# Editing a nanobody against a Trichinella immunoglobulin domain

The target, a putative immunoglobulin domain protein from Trichinella: MWLKENVSVTALSSAEMRGELQLRCDAEGYDEPLYRWYHNGHRLRRSERVTWRGRRLTVHAVTVHDNGVYSCEAENSAGIVRSFEDYVLSLPVR

The starting nanobody: DVQLVESGGGLVNPGGSLRLSCAASGRPFSSYNVGWFRQAPGKEREFVVAIYRDGRTSDAVSLEGRFTISRDNAKNTVYLQINSLRPEDTAVYYCASSRYILRNGTISEKHVDYWGQGTLVTVSS

The predicted pose of the binder on its target:
């Protein structure tokens, strides 16, 4: 069992006001990792607007309140590793 | 940059207690697992105990429950309570933070992101 220490967050789409933010947690490990998502250091919880499946996070209908730093954490039987390269959402503020 | 500052070390009698503190500046501790290492004179630095980001704990050495780690994210500080001190506990104690923690609850030195300067604990004989 192994888990590489280099973990990063990759944006799968450009986010626009009221659009979708789609991110992927890029981690390498065996067995397949479980993933957790964080916004500004706070653990994200599933909701109507915030969903994930495996390594992919979707935030629906984004607003300026969703701005900030998105990070992930990968865990398997070898260990737990937090992303080093995070994603920063910066929607314009009126 | 993150800077880690340990405090609370000193000279104590056998059977005494100490509480070590590790305060972080720069970035919040809430993003890191935090561990304590120690290095006795003439010995290699060894892992003592760690606390996960989520508050779970483990240790690599059976210390008969004498070492308790805790975190206070509001104060950006981690504590190590050492009870029933023995002369063998004499060492420099280092705080360490890491994004990576092994499944057995230990932090490998190669994965440490930031080290503190160390605080000396001396248990008189």
């Amino acid at each position: 069992m192994w888990l590489k220490e280099n973990v990063s967050v990759t944006a799968l789409s450009s986010a626009e006001m009221r659009g979708e933010l789609q991110l992927r947690c890029d981690a390498e490990g065996y067995d397949e990792p479980l993933y957790r998502w964080y916004h500004n250091g706070h653990r994200l919880r599933r909701s109507e607007r915030v969903t994930w499946r495996g390594r992919r996070l979707t935030v629906h209908a984004v607003t300026v309140h969703d701005n900030g730093v998105y990070s992930c954490e990968a865990e398997n039987s070898a260990g737990i590793v937090r992303s080093f390269e995070d994603y920063v959402l910066s929607l314009p503020v009126r | 940059d993150v800077q880690l500052v340990e405090s609370g070390g000193g000279l104590v009698n056998p059977g005494g207690s100490l509480r070590l503190s590790c305060a972080a500046s720069g970035r919040p501790f809430s993003s890191y697992n935090v561990g304590w290492f120690r290095q006795a004179p003439g010995k290699e630095r060894e892992f003592v105990v760690a606390i996960y980001r989520d508050g779970r704990t483990s240790d690599a050495v059976s210390l008969e429950g004498r070492f308790t780690i805790s975190r206070d994210n509001a104060k950006n500080t981690v504590y190590l309570q050492i009870n029933s001190l023995r002369p063998e506990d004499t060492a420099v104690y280092y705080c360490a933070s890491s994004r990576y923690i092994l499944r057995n609850g230990t932090i490998s030195e190669k994965h440490v992101d930031y080290w503190g300067q160390g605080t000396l604990v001396t248990v008189s004989s």

The site covers target strands bearing Y38, E73, E75 and G79 to R82, along with loop residues such as L3, E5, A78 and F84. The binder's CDR3 initially pairs its backbone with the target at A78, I80 and R82, while CDR2 faces target Y38 and E73, and CDR1 reaches target R82.

Every structure and every effect on binding here comes from computation, not experiment. Residues are numbered sequentially along each chain, without an antibody numbering scheme, and belong to the binder unless assigned to the target. Each step edits the baseline, the best design so far.

## CDR2 and CDR3 along the target's strands

Problem: Step 1 makes R53G in CDR2 and R103D in CDR3. These would impair predicted recognition of the target. True?

Solution: True, predicted recognition is impaired, and the baseline stands. R53 forms a salt bridge with target E73, and R103 forms one with target E75. Glycine removes the first side chain and aspartate reverses the second charge, so either could be responsible. The variant has no reliable placement on the target.

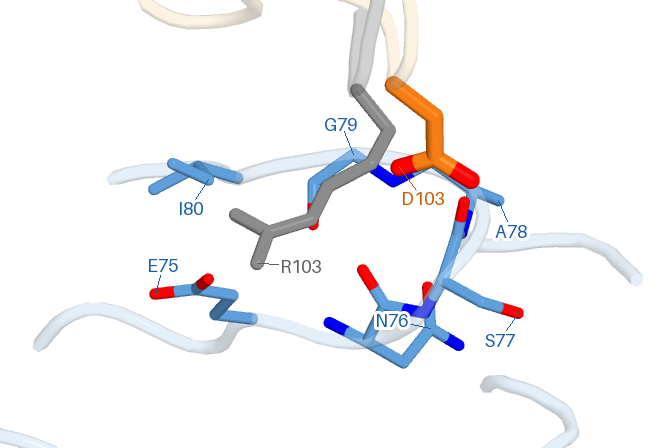
R103D near target E75 and A78, with the variant laid onto the earlier pose, the old side chain gray, the new one orange and target residues blue. Dashes in these pictures mark polar contacts in a single prediction; the text goes by what most predictions agree on, which may be fewer bonds.

Problem: In step 2, does the variant with R53W and CDR3's I101V bind less or more avidly in the prediction?

Solution: More avidly, as modelled, and it becomes the baseline. R53 holds a positive charge close to target R82. Tryptophan removes that likely repulsion, rests against target Y38, G41, E73 and R82, and hydrogen-bonds to E73, which also gains a salt bridge from binder R56. V101 keeps the backbone hydrogen bond to target I80. The ring looks well suited here, though the two edits share the credit.

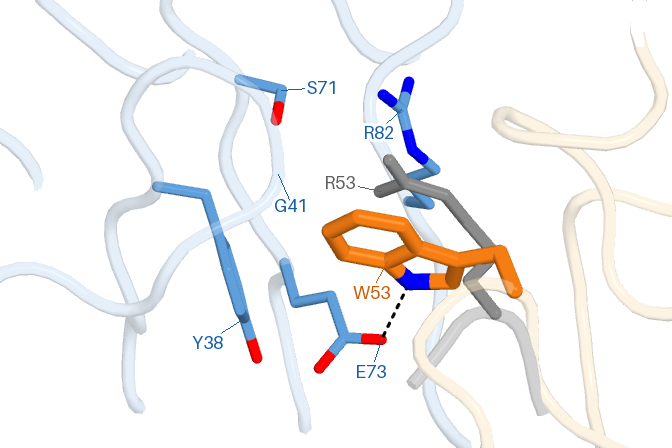
R53W among target Y38, G41, E73 and R82, with the old binder laid onto the new pose.

Problem: Do step 3's edits, Y52H in CDR2 and V101A, compromise predicted binding?

Solution: Yes, they compromise it severely in the prediction, and both are dropped. Y52 only grazes target I80, while V101 pairs with its backbone. Alanine can make that bond too, but favors an extended strand less than valine does, which may matter. The modelled complex is too uncertain to show new contacts.

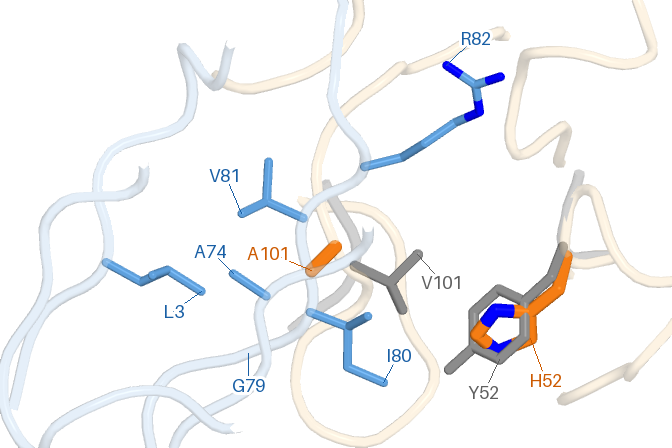
V101A and Y52H near target I80 and V81, with the variant laid onto the earlier pose.

Problem: How does step 4, V101A with neighboring L102F, compare with the baseline in predicted affinity?

Solution: It is predicted to fall far short and is set aside. L102 lightly brushes target A78 and G79, and no dependable arrangement emerges with phenylalanine there. Alanine at 101 is common to this loss and the previous one, which casts suspicion on it without isolating it.

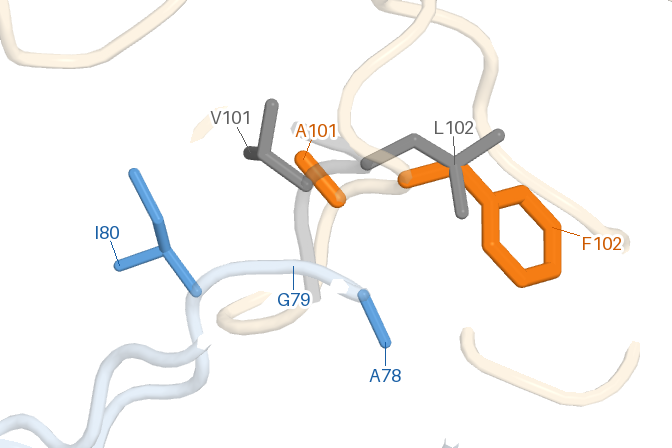
V101A and L102F beside target A78, G79 and I80.

Problem: Step 5's single edit, W53Q, would impair predicted recognition. True?

Solution: True, predicted recognition suffers greatly, so W53 stays. Glutamine can donate a hydrogen bond, but lacks the broad ring that covers target Y38, G41, E73 and R82. With the binder's position now uncertain, the inference is that this patch rewards a large contact surface.

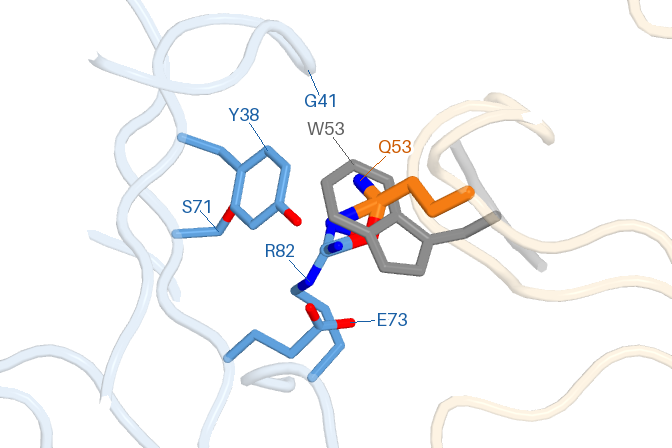
W53Q facing target Y38, G41, E73 and R82.

Problem: Would step 6's variant, Y52A with L102Y, be expected to bind less or more avidly than the baseline?

Solution: Much less avidly, by prediction, and neither edit is kept. Y52 has only marginal contact with target I80, as L102 does with target A78 and G79. The variant finds no trustworthy fit, and such light contacts do not explain the size of the loss.

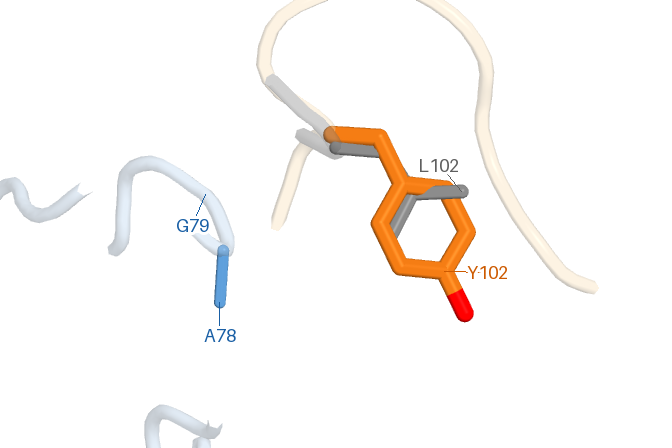
L102Y next to target A78 and G79.

## CDR1 and the flanking target loops

Problem: Does S31K, in CDR1, compromise predicted binding in step 7?

Solution: No, it is a predicted improvement and joins the baseline. Serine scarcely reaches target R82. The longer lysine lies along R82, hydrogen-bonds to the backbone of target F84 and forms a salt bridge with target D86. These gains apparently outweigh having another positive charge near R82.

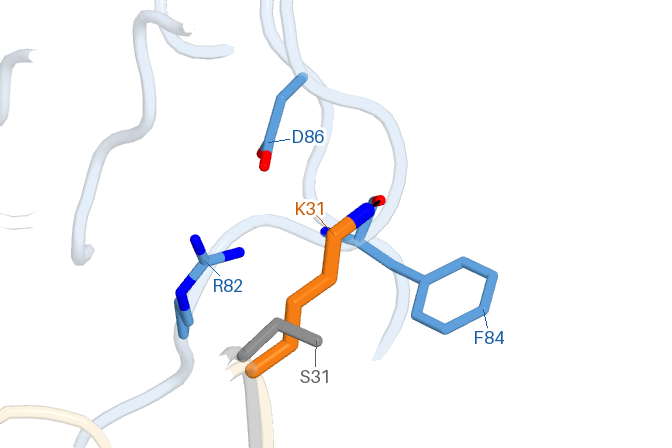
S31K beside target R82, F84 and D86.

Problem: Where does step 8's CDR3 edit, Y100L, leave predicted affinity relative to the baseline?

Solution: Predicted affinity falls far below it, and tyrosine is retained. Y100 hydrogen-bonds to the backbone of target L3 and sits against target L3, E5 and V81. Leucine, smaller and without a hydroxyl, keeps only the E5 contact. In this baseline, new contacts from K31 and Y32 to target F84 do not appear to compensate.

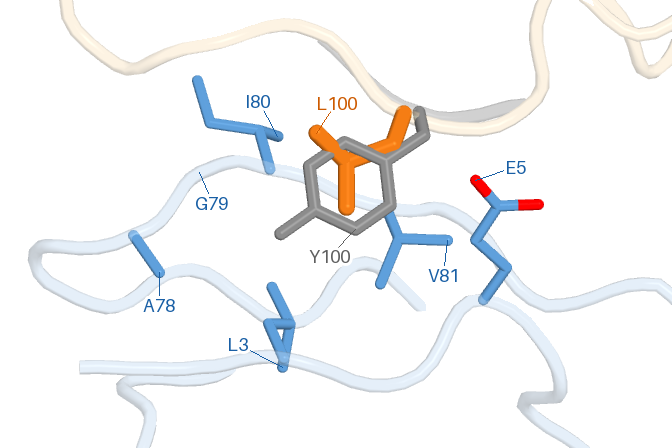
Y100L near target L3, E5 and V81.

Problem: Step 9 combines Y32L in CDR1 with D54I in CDR2. This would impair predicted recognition. True?

Solution: True, the predicted impairment is large, and the baseline is unchanged. Position 32 loses its faint contact with target F84, while isoleucine at 54 only skims target Y38 and G41. Y52 shifts from target I80 to E73, and W53 loses target G41. The CDR2 contacts rearrange, but neither edit can be singled out.

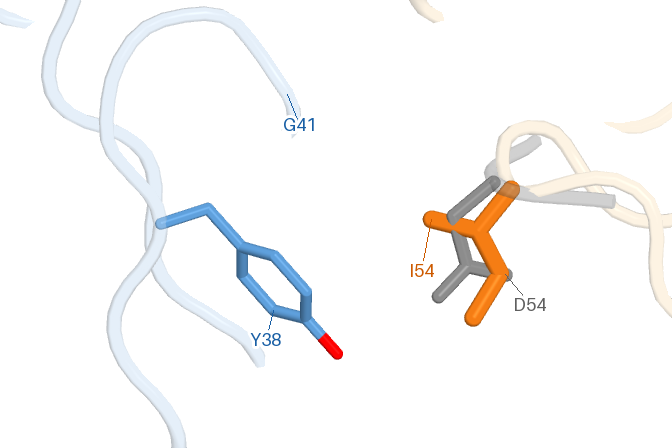
D54I close to target Y38 and G41.

## CDR3 and its supporting loops

Problem: In step 10, is the R103P variant predicted to bind less or more avidly?

Solution: About equally avidly, as computed, so it is not adopted. Proline gives up the salt bridge with target E75 and the backbone hydrogen bond to target A78. Instead it nestles against target S77, A78 and G79, while Y100 gains a hydrogen bond to the A78 backbone. The trade seems even, suggesting that the salt bridge is replaceable.

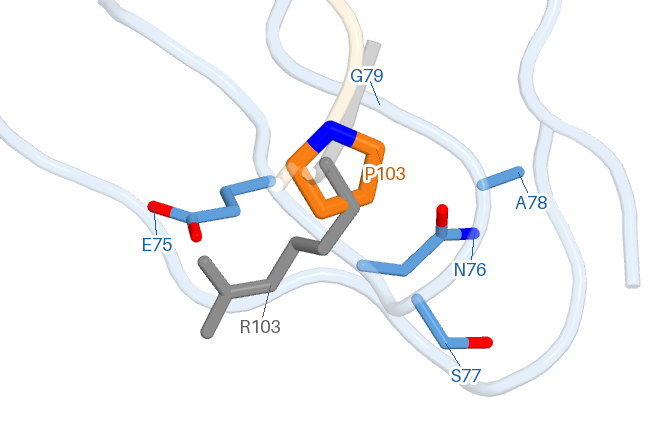
R103P by target E75, S77, A78 and G79.

Problem: Do the CDR3 edits R99W and V101L compromise predicted binding in step 11?

Solution: Yes, predicted binding drops sharply, and both are discarded. Tryptophan still meets target F84, but position 99 loses its backbone pairing with target R82. Leucine keeps the bond to target I80. Bulkier side chains may distort this paired stretch, though their separate effects are unknown.

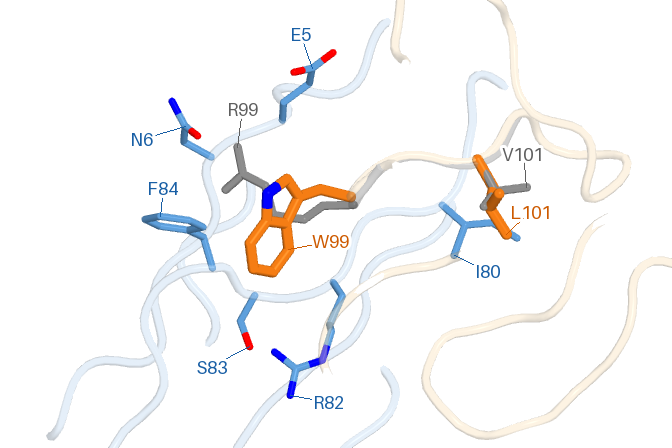
R99W and V101L along target I80, R82 and F84.

Problem: How does step 12, K31A with H111W in CDR3, compare with the baseline in predicted affinity?

Solution: It lags far behind in the prediction and is not kept. Alanine loses the salt bridge with target D86 and the hydrogen bond to target F84, and hardly reaches target R82. Tryptophan contacts target E5 just as histidine does. Given step 7, losing lysine is the likelier cause, although H111W may contribute.

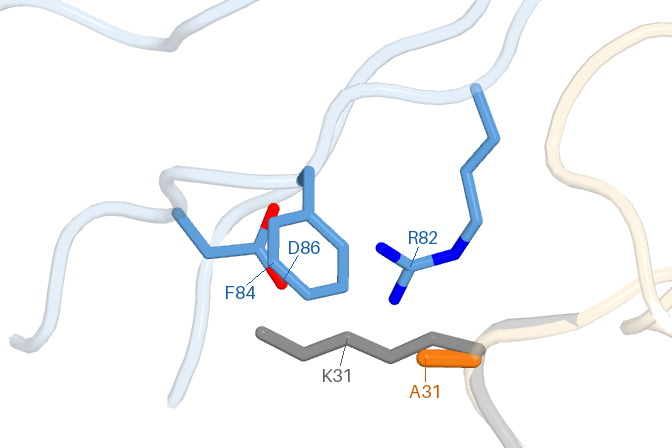
K31A opposite target R82, F84 and D86.

Problem: Step 13's edits, R56K in CDR2 and Y100M, would impair predicted recognition. True?

Solution: Not true; predicted recognition stays about steady, and the baseline remains. Position 56 loses its salt bridge with target E73, but also escapes the like charge of target R36. Methionine contacts target L3, G79 and V81 without tyrosine's hydrogen bond. Unless the edits offset each other, neither lost bond seems essential.

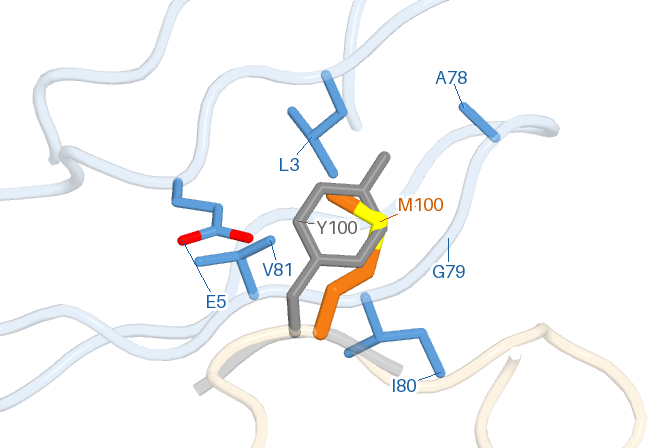
Y100M among target L3, G79 and V81.

Problem: With P28G in CDR1 and R103P, is step 14's variant expected to bind less or more avidly?

Solution: More avidly in the prediction, and both edits enter the baseline. P103 lies against target A78 and G79, Y100 gains contact and a hydrogen bond with A78, and D54 hydrogen-bonds to target Y38. Since R103P alone is neutral, P28G appears to matter, perhaps only in combination. Neither residue at 28 holds a stable target contact, so added loop flexibility is just a possible explanation.

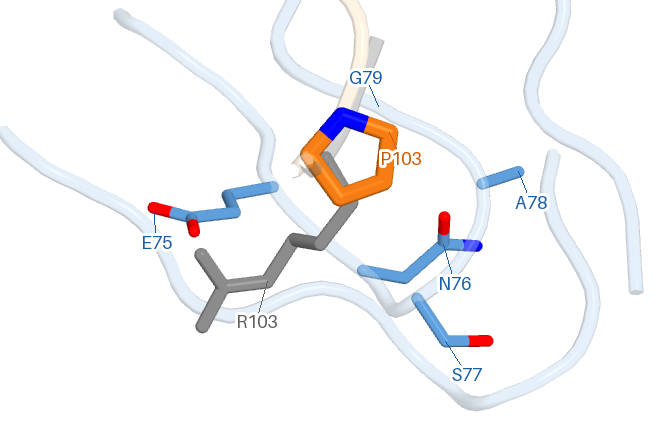
R103P against target A78 and G79.

## Position 100 and its surroundings

Problem: Does Y100L compromise predicted binding on the baseline of step 15?

Solution: No, it roughly matches it in the prediction, and is not carried forward. Leucine loses the hydrogen bonds to target L3 and A78 but keeps contact with target E5 and V81. R99 gains contact with E5 and a hydrogen bond to target N6, which may compensate. The contrast with step 8 shows that an edit's effect can depend on the rest of the binder.

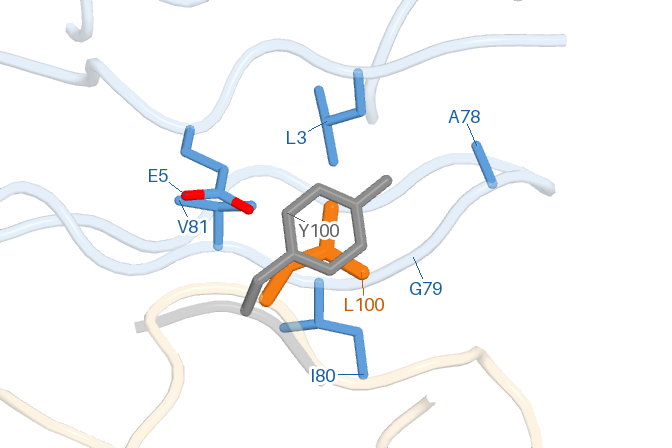
Y100L beside target E5 and V81.

Problem: How does the predicted affinity of step 16's variant, D54K with V101S, compare with the baseline's?

Solution: It is predicted to be far lower, and both edits are dropped. D54 hydrogen-bonds to target Y38, and V101 pairs with target I80. Lysine reverses the charge at 54, while serine makes 101 small and polar. Either could unsettle the interface, and no credible binding geometry remains to distinguish them.

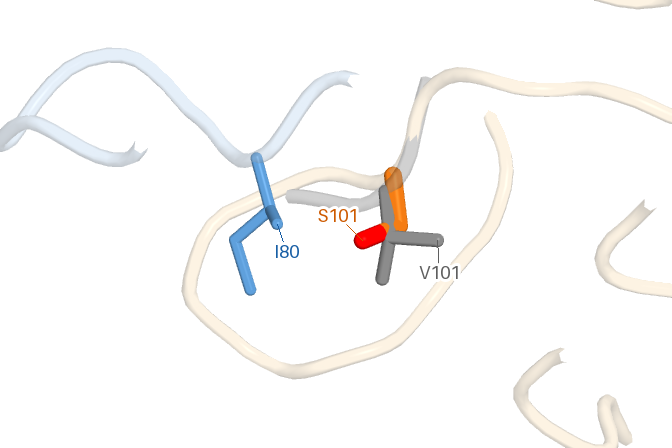
V101S next to target I80.

Problem: Step 17 pairs Y52Q with Y100L. These would impair predicted recognition. True?

Solution: Not true; predicted recognition improves, giving a new baseline. Position 52 leaves target I80 and just brushes target E73, while L100 contacts only target L3. V101 now rests against I80, and R99 gains contact with target E5 and a hydrogen bond to the target R82 backbone. Y100L alone is neutral on the same baseline, so Y52Q seems to contribute, possibly by letting CDR3 settle closer to the strand.

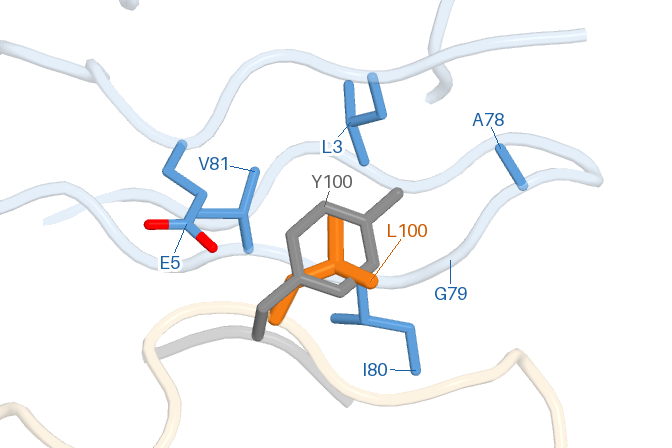
Y100L near target L3, E5 and V81.

Problem: In step 18, does the variant with V101T and L102V bind less or more avidly in the model?

Solution: Far less avidly, as predicted, so the baseline holds. Threonine keeps the backbone bond to target I80 but loses valine's packing against it. Position 102 remains in slight contact with target A78, G79 and I80. A hydroxyl in place of a methyl plausibly suits I80 poorly, though L102V may share the blame.

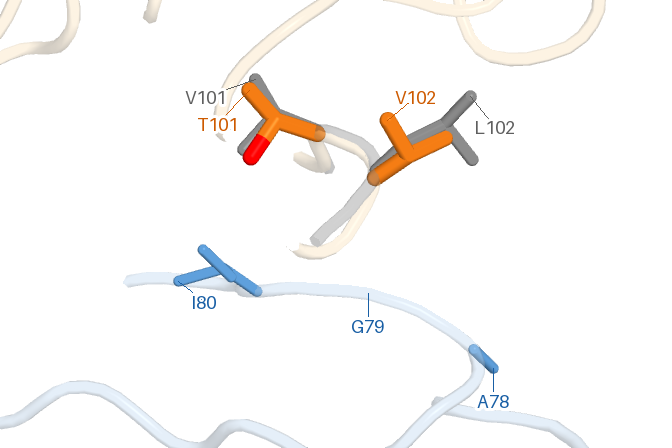
V101T and L102V along target A78, G79 and I80.

## The whole interface

The best design comes from step 17 and carries P28G, S31K, Y52Q, R53W, Y100L, I101V and R103P. Its predicted binding is far better than the starting design's, and its interface is modelled with confidence.

Its sequence: DVQLVESGGGLVNPGGSLRLSCAASGRGFSKYNVGWFRQAPGKEREFVVAIQWDGRTSDAVSLEGRFTISRDNAKNTVYLQINSLRPEDTAVYYCASSRLVLPNGTISEKHVDYWGQGTLVTVSS

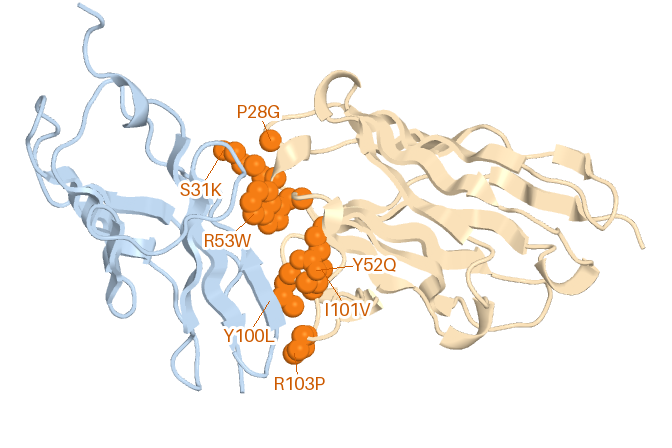
The final complex, with the target pale blue, the binder pale orange and the side chains that differ from the start as orange spheres.

The predictions favor a broad aromatic ring at binder position 53, covering target Y38, G41, E73 and R82, and a long, positive side chain at 31 that reaches target D86. Binder R27, K31, Y32 and R99 gather around target F84, with R27 also forming a salt bridge to target E85.

In CDR3, they favor arginine at 99, hydrogen-bonded to the target R82 backbone, and a branched hydrophobic residue at 101, where valine pairs with target I80. Proline suits 103 when accompanied by G28. Position 100 accepts different hydrophobic side chains depending on context, with leucine doing best alongside Q52.

They argue against glutamine at 53 and, less firmly because these edits come only in pairs, against alanine at 31, small or polar residues at 101, aromatic rings at 102, tryptophan at 99 and replacing D54 with isoleucine or lysine.